Side-chain swaps in a minibinder against a bacterial phage tail protein

The site on this bacterial phage tail protein mixes acidic side chains with aliphatic ones across helices and loops. A binder, here a minibinder of 74 residues, faces the problem of covering the nonpolar surface while leaving the carboxylates either water or a polar partner.

Target sequence: MKGVTYITRYGDCLDNICWRHYGRSIGMVELVLESNHGLAEKGAIYAQGVAIFLPEVIEKPVSSNVINIWD

Starting binder sequence: SNNFIPSKATKRAMRLIRRMMSELYKLAKAGASKKFVLKGLAAARKIVEGNPMPPGFITEWAIKRYHIKKILEQ

Predicted complex (target, then binder):
Amino acid sequence: MKGVTYITRYGDCLDNICWRHYGRSIGMVELVLESNHGLAEKGAIYAQGVAIFLPEVIEKPVSSNVINIWD
Amino acid sequence: SNNFIPSKATKRAMRLIRRMMSELYKLAKAGASKKFVLKGLAAARKIVEGNPMPPGFITEWAIKRYHIKKILEQ
């Protein structure tokens, strides 16, 4: 699976990580939780040094109304 | 836009979402129908989508949703 691993800093939360990496939050937070077994058990605010795999998302041309909900 | 201090309306939405997710978790554990629980999850998601949530809340909600869905898959 292609992607990158991000190492958290103290006080990171997954929604902000997803915003910085993907440019959107809700759907990407769900994807990342499914892609990182055990991450859901670490809570919403992370300590420093947590390794989170951020899978590559290859966007297909879709209706802009679906994507724009999250911008 | 502003800072990350949620408005009174957003705080009410956050409390509502937390109560809804707690009740949906209990229902899923108790064997309530998958269709009923999924409808509740969709309703909570619409409230999340409709409010400017502070950092971490979307993750908090998504974690609860993740666990509820795992129960439904059992």

Every structure and binding outcome described here is computed, not measured. Each round is compared with the reference, the best design so far, and swaps carry forward only where stated.

1. K70R is predicted to leave binding essentially unaffected. In binder helix 3, lysine forms a salt bridge with target E34, whereas arginine pairs with target E41. Trading one acidic partner for another plausibly explains the even result.

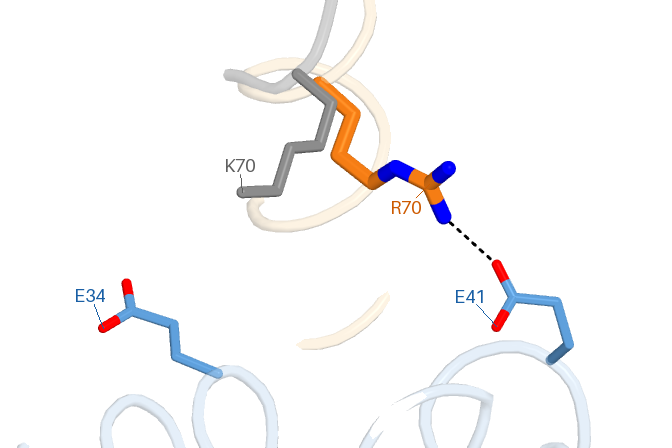
K70R beside target E34 and E41, with the old side chain gray, the new one orange and target residues blue. The close-ups each come from a single predicted structure, whose polar contacts are dashed; the description keeps to bonds found in a majority of the models.

2. Predicted binding by the I63M variant trails that of the reference by a wide margin. Binder I63, in helix 3, rests against target L33, A40 and G43. The longer, more flexible methionine keeps these neighbors and adds target A44, so the contacts do not explain the loss.

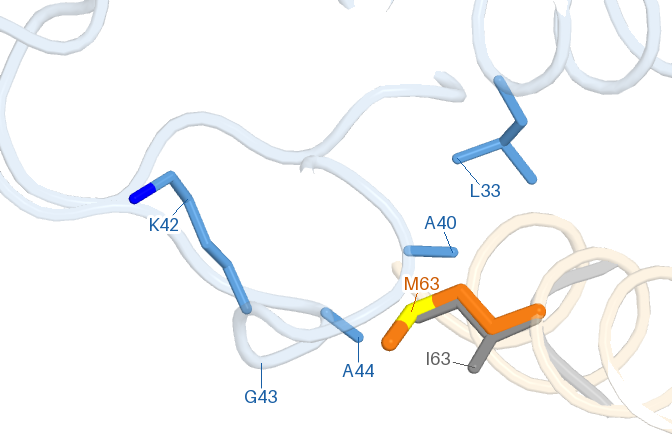
I63M among target L33, A40, K42, G43 and A44, with the old binder laid onto the new pose.

3. I63T seems to hurt binding in the model. The smaller threonine retains target A40 but gives up L33 and G43. Elsewhere, binder R65 loses its salt bridge to target E30, and new contacts by binder I58, T59 and A62 apparently do not compensate.

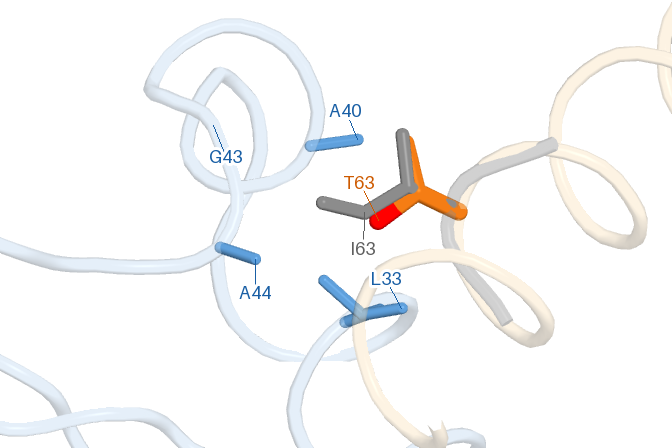
I63T with target L33, A40, G43 and A44.

4. If I63S is introduced, the computed verdict is no appreciable change. Serine likewise keeps only target A40, while target D15 gains a backbone hydrogen bond from binder T59 and loses touch with binder I58. A large nonpolar residue thus seems dispensable here, and survival of the binder's R65 salt bridge may distinguish serine from threonine.

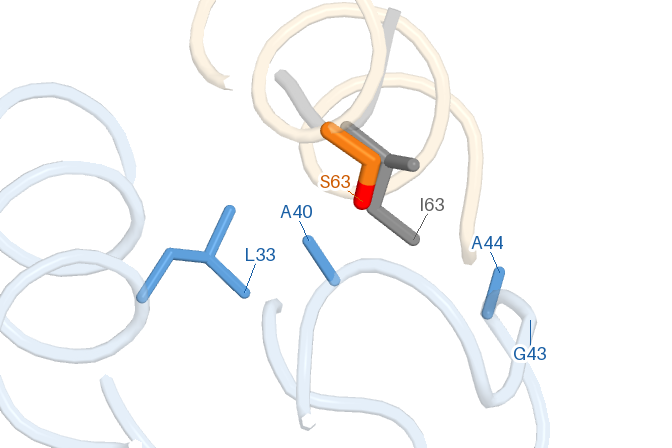
I63S with target L33, A40, G43 and A44.

5. With R45L+F57R, predicted binding suffers greatly. In binder helix 2, L45 exchanges the salt bridge to target E30 for nonpolar contact with target I26. In helix 3, R57 makes a backbone hydrogen bond to target D15, which phenylalanine only grazes, and binder W61 leaves target I26. The lost charge pair is a plausible cause, but the swaps are not separated.

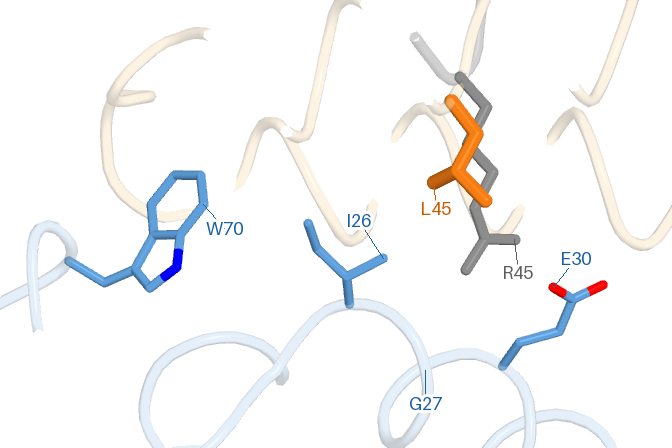
R45L with target I26, G27, E30 and W70.

6. Modelled binding by the P55T+W61F variant falls short of the reference. Binder loop position 55 skims target C13, D15 and N16 with either residue, and either ring at position 61 in helix 3 meets target I26. Binder A62 and R65 even gain packing against target V29 and E30, respectively, leaving the decline unexplained.

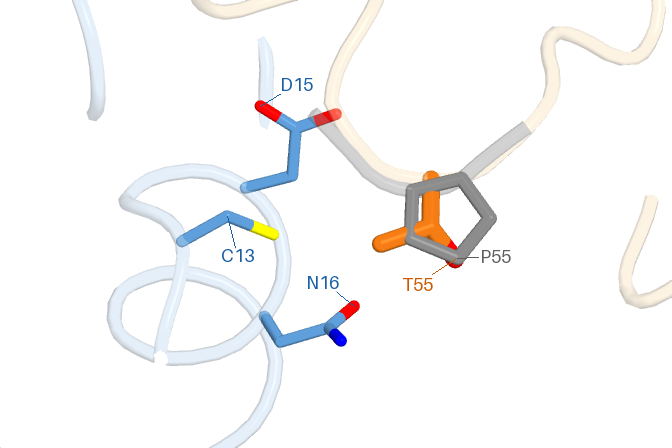
P55T with target C13, D15 and N16.

7. I58L appears to hurt predicted binding badly. In binder helix 3, isoleucine spans target D15 and I26, whereas leucine reaches only D15. Target E30 also switches its salt bridge from binder R45 to K69. Since the side chains are isomers, the position of the branch probably matters for how the helix sits.

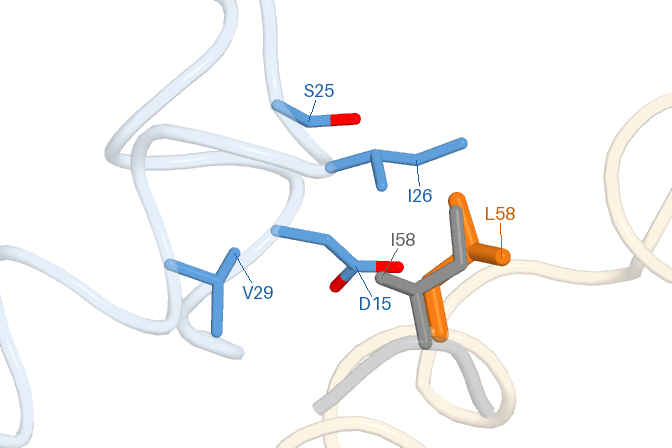
I58L with target D15, S25, I26 and V29.

8. If G56M is introduced, the computed verdict is improvement, and the variant becomes the reference. The binder's loop glycine makes a backbone hydrogen bond to target D15; methionine instead lies against target I45. Binder P55, A62 and R65 gain packing, although I58 leaves target I26 and T59 loses a hydrogen bond to target D15. In this sequence background, the added packing may outweigh those losses.

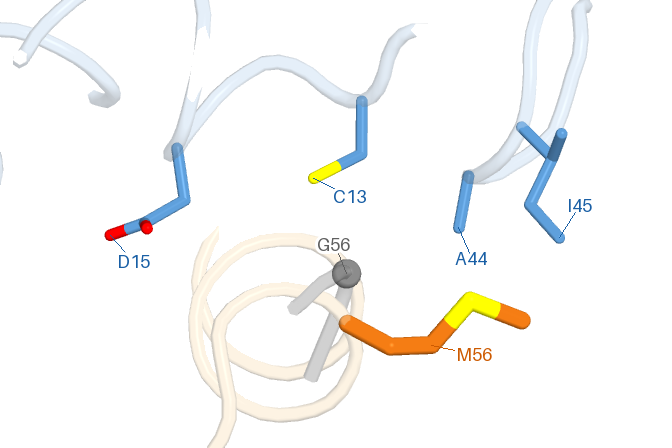
G56M with target C13, D15, A44 and I45.

9. With V48F+P55I, predicted binding suffers severely. In the reference, V48 of binder helix 2 touches target I26, and loop residue P55 lies against target D15 and N16. The variant cannot be placed reliably on the target. Crowding by the aromatic ring and loss of proline's backbone constraint are both possible causes.

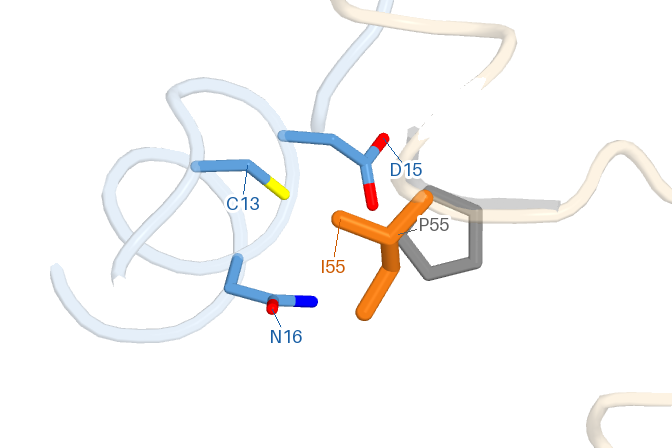
P55I near target C13, D15 and N16, with the variant laid onto the earlier design's pose.

10. Expected binding by the R45I variant lags far behind the reference. Isoleucine cannot reproduce the arginine's salt bridge to target E30, and no dependable bound arrangement emerges. Together with round 5, this suggests that a branched hydrocarbon is a poor substitute for a long, positive side chain here.

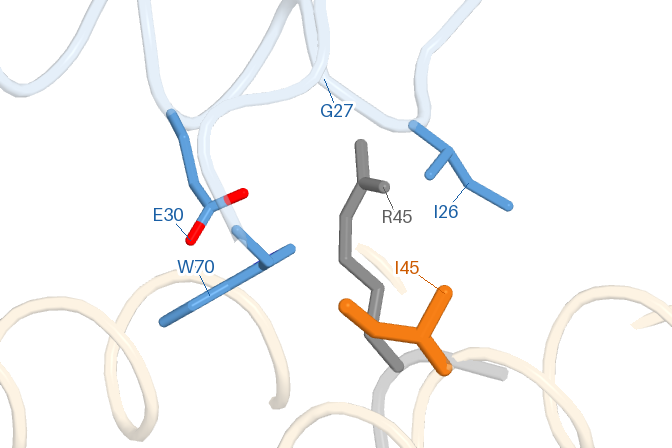
R45I with target I26, G27, E30 and W70.

11. T59E seems to damage binding heavily in the model. Binder T59, in helix 3, nestles against target L14 and A44 and hydrogen-bonds to the target backbone at L14 and D15. The variant's placement is uncertain, but glutamate is probably too long for this niche and would bring negative charge close to target D15.

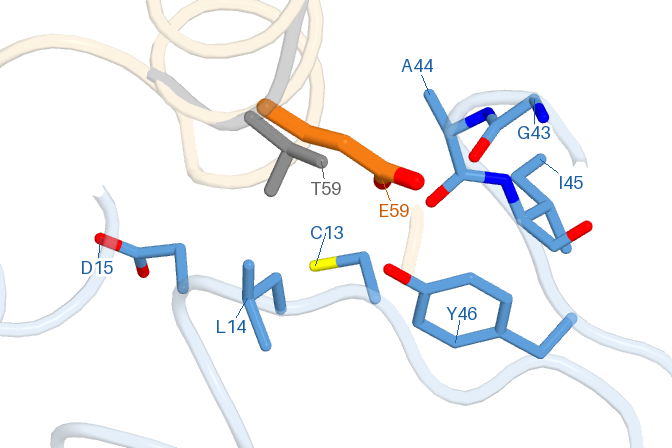
T59E near target L14, D15, A44 and their neighbors, with the variant laid onto the earlier design's pose.

12. If E49R+I58L is introduced, the predicted verdict is major impairment. In binder helix 2, E49 leans on target I26, whereas arginine merely brushes target I26 and D71; position 58 keeps target D15. Binder L38 and L41 pick up target W70, but the binder's R45 salt bridge and its V48 and R65 packing disappear, suggesting a shifted fit. I58L is harmful alone in round 7, so the share due to E49R is unclear.

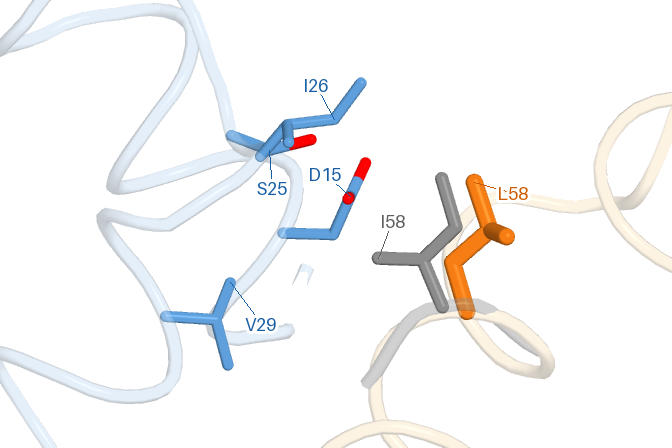
I58L with target D15, S25, I26 and V29.

13. With R65D, computed binding suffers. The arginine in binder helix 3 lies along target E30, which the shorter aspartate scarcely reaches. Lost packing and repulsion between carboxylates are both reasonable explanations.

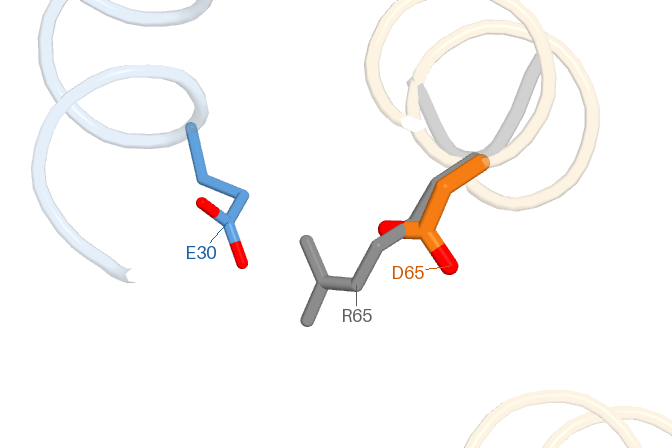
R65D with target E30.

14. Predicted binding by the P55R variant is far below that of the reference. Arginine keeps the loop's contacts with target D15 and N16 and adds target W19. However, binder E49 leaves target I26, and binder T59 loses its hydrogen bond to the target L14 backbone. Every variant replacing this proline fares worse, so its ring may hold the loop in a useful shape.

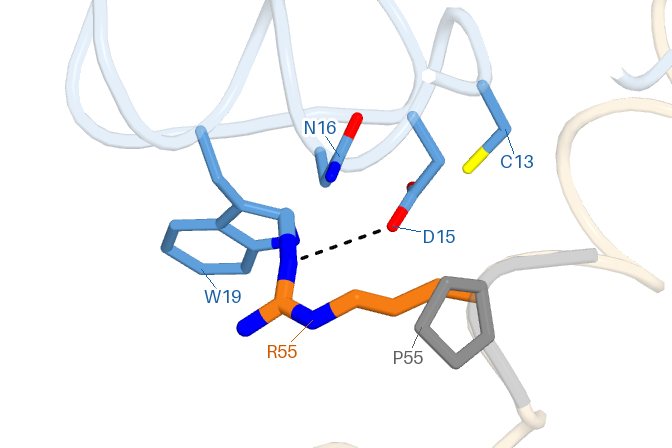
P55R with target C13, D15, N16 and W19.

15. R65Y appears to hurt modelled binding considerably. Tyrosine still touches target E30 but offers no positive charge. Binder M56 and I58 gain contacts, while T59 again loses its bond to the target L14 backbone. Taken with R65D, this suggests that charge matters at this position as well as contact.

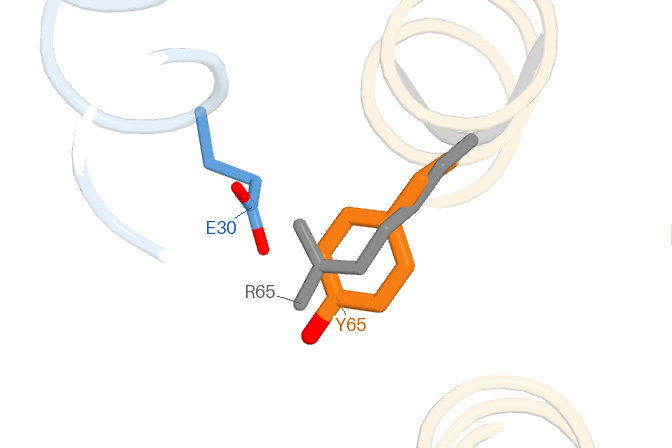
R65Y with target E30.

16. If V48L+I63N is introduced, the predicted verdict is improvement, and both swaps join M56 in the reference. Binder L48 maintains the contact with target I26. Binder N63 keeps target A40, gives up packing against L33, G43 and A44, and hydrogen-bonds to the backbone of G43, a natural partner for an amide. Binder M56 and I58 also gain backbone hydrogen bonds to target D15, and M56 reaches target C13. Neither swap can be credited alone.

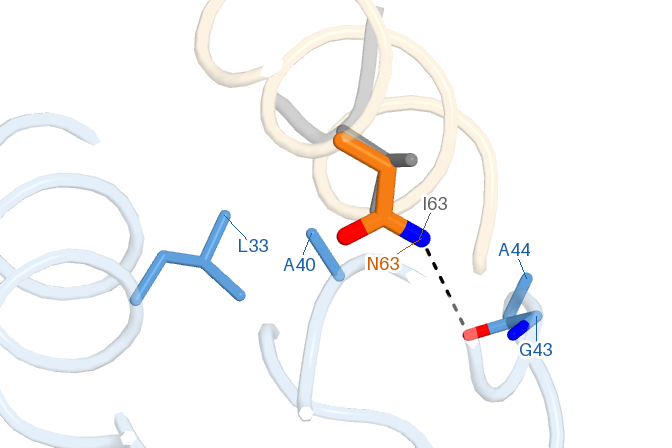
I63N with target L33, A40, G43 and A44.

17. With M56G, predicted binding improves, and the reversion is kept. Glycine gives up the methionine's contacts with target C13 and I45 but retains the backbone hydrogen bond to target D15, while binder I58 and T59 lose theirs. These losses do not explain the gain. The contrast with round 8 suggests that the preferred loop residue depends on what occupies binder positions 48 and 63.

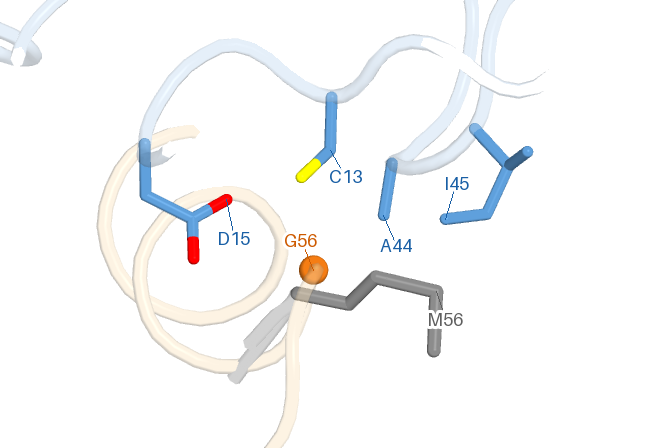
M56G with target C13, D15, A44 and I45.

18. Computed binding by the F57S+T59L variant trails the reference by a large margin, and no trustworthy complex is obtained. In the reference, binder F57 hardly meets target D15, whereas T59 hydrogen-bonds to that residue and to the target backbone. Leucine lacks the necessary hydroxyl, making it the likelier cause in light of round 11, though F57S may contribute.

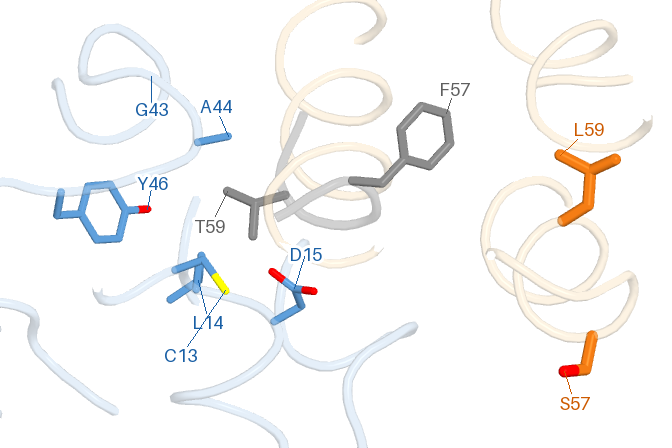
T59L and F57S near target L14, D15, A44 and their neighbors, with the variant laid onto the earlier design's pose.

The best design overall is that of round 17. It differs from the start only by V48L+I63N, is predicted to bind far better, and has a confidently modelled interface.

Final binder sequence: SNNFIPSKATKRAMRLIRRMMSELYKLAKAGASKKFVLKGLAAARKILEGNPMPPGFITEWANKRYHIKKILEQ

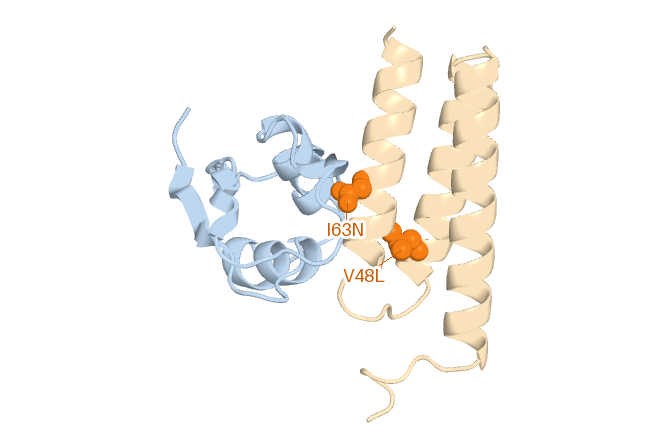
The whole final complex, with the target pale blue, the binder pale orange and side chains that differ from the start as orange spheres.

Against this target, the predictions favor an interface carried by binder helix 3 and supported by helix 2. Binder T59 supplies a compact, hydroxyl-bearing side chain beside target L14 and D15, and I58 a beta-branched hydrocarbon against target D15, I26 and V29. Leucine at binder position 48, on target I26, is favored jointly with asparagine at 63, bonded to the target G43 backbone. With that pair present, glycine is preferred to methionine at 56.

Positive side chains suit the acidic residues: binder R45 and R65 by target E30, and lysine or arginine at 70 by target E34 or E41. Binder W61, A62, Y66 and H67 complete the surface, although none is tested alone. The predictions discourage removing the charge at binder positions 45 or 65, replacing P55 or T59, and placing leucine at 58 or methionine or threonine at 63, even where a swap adds contacts.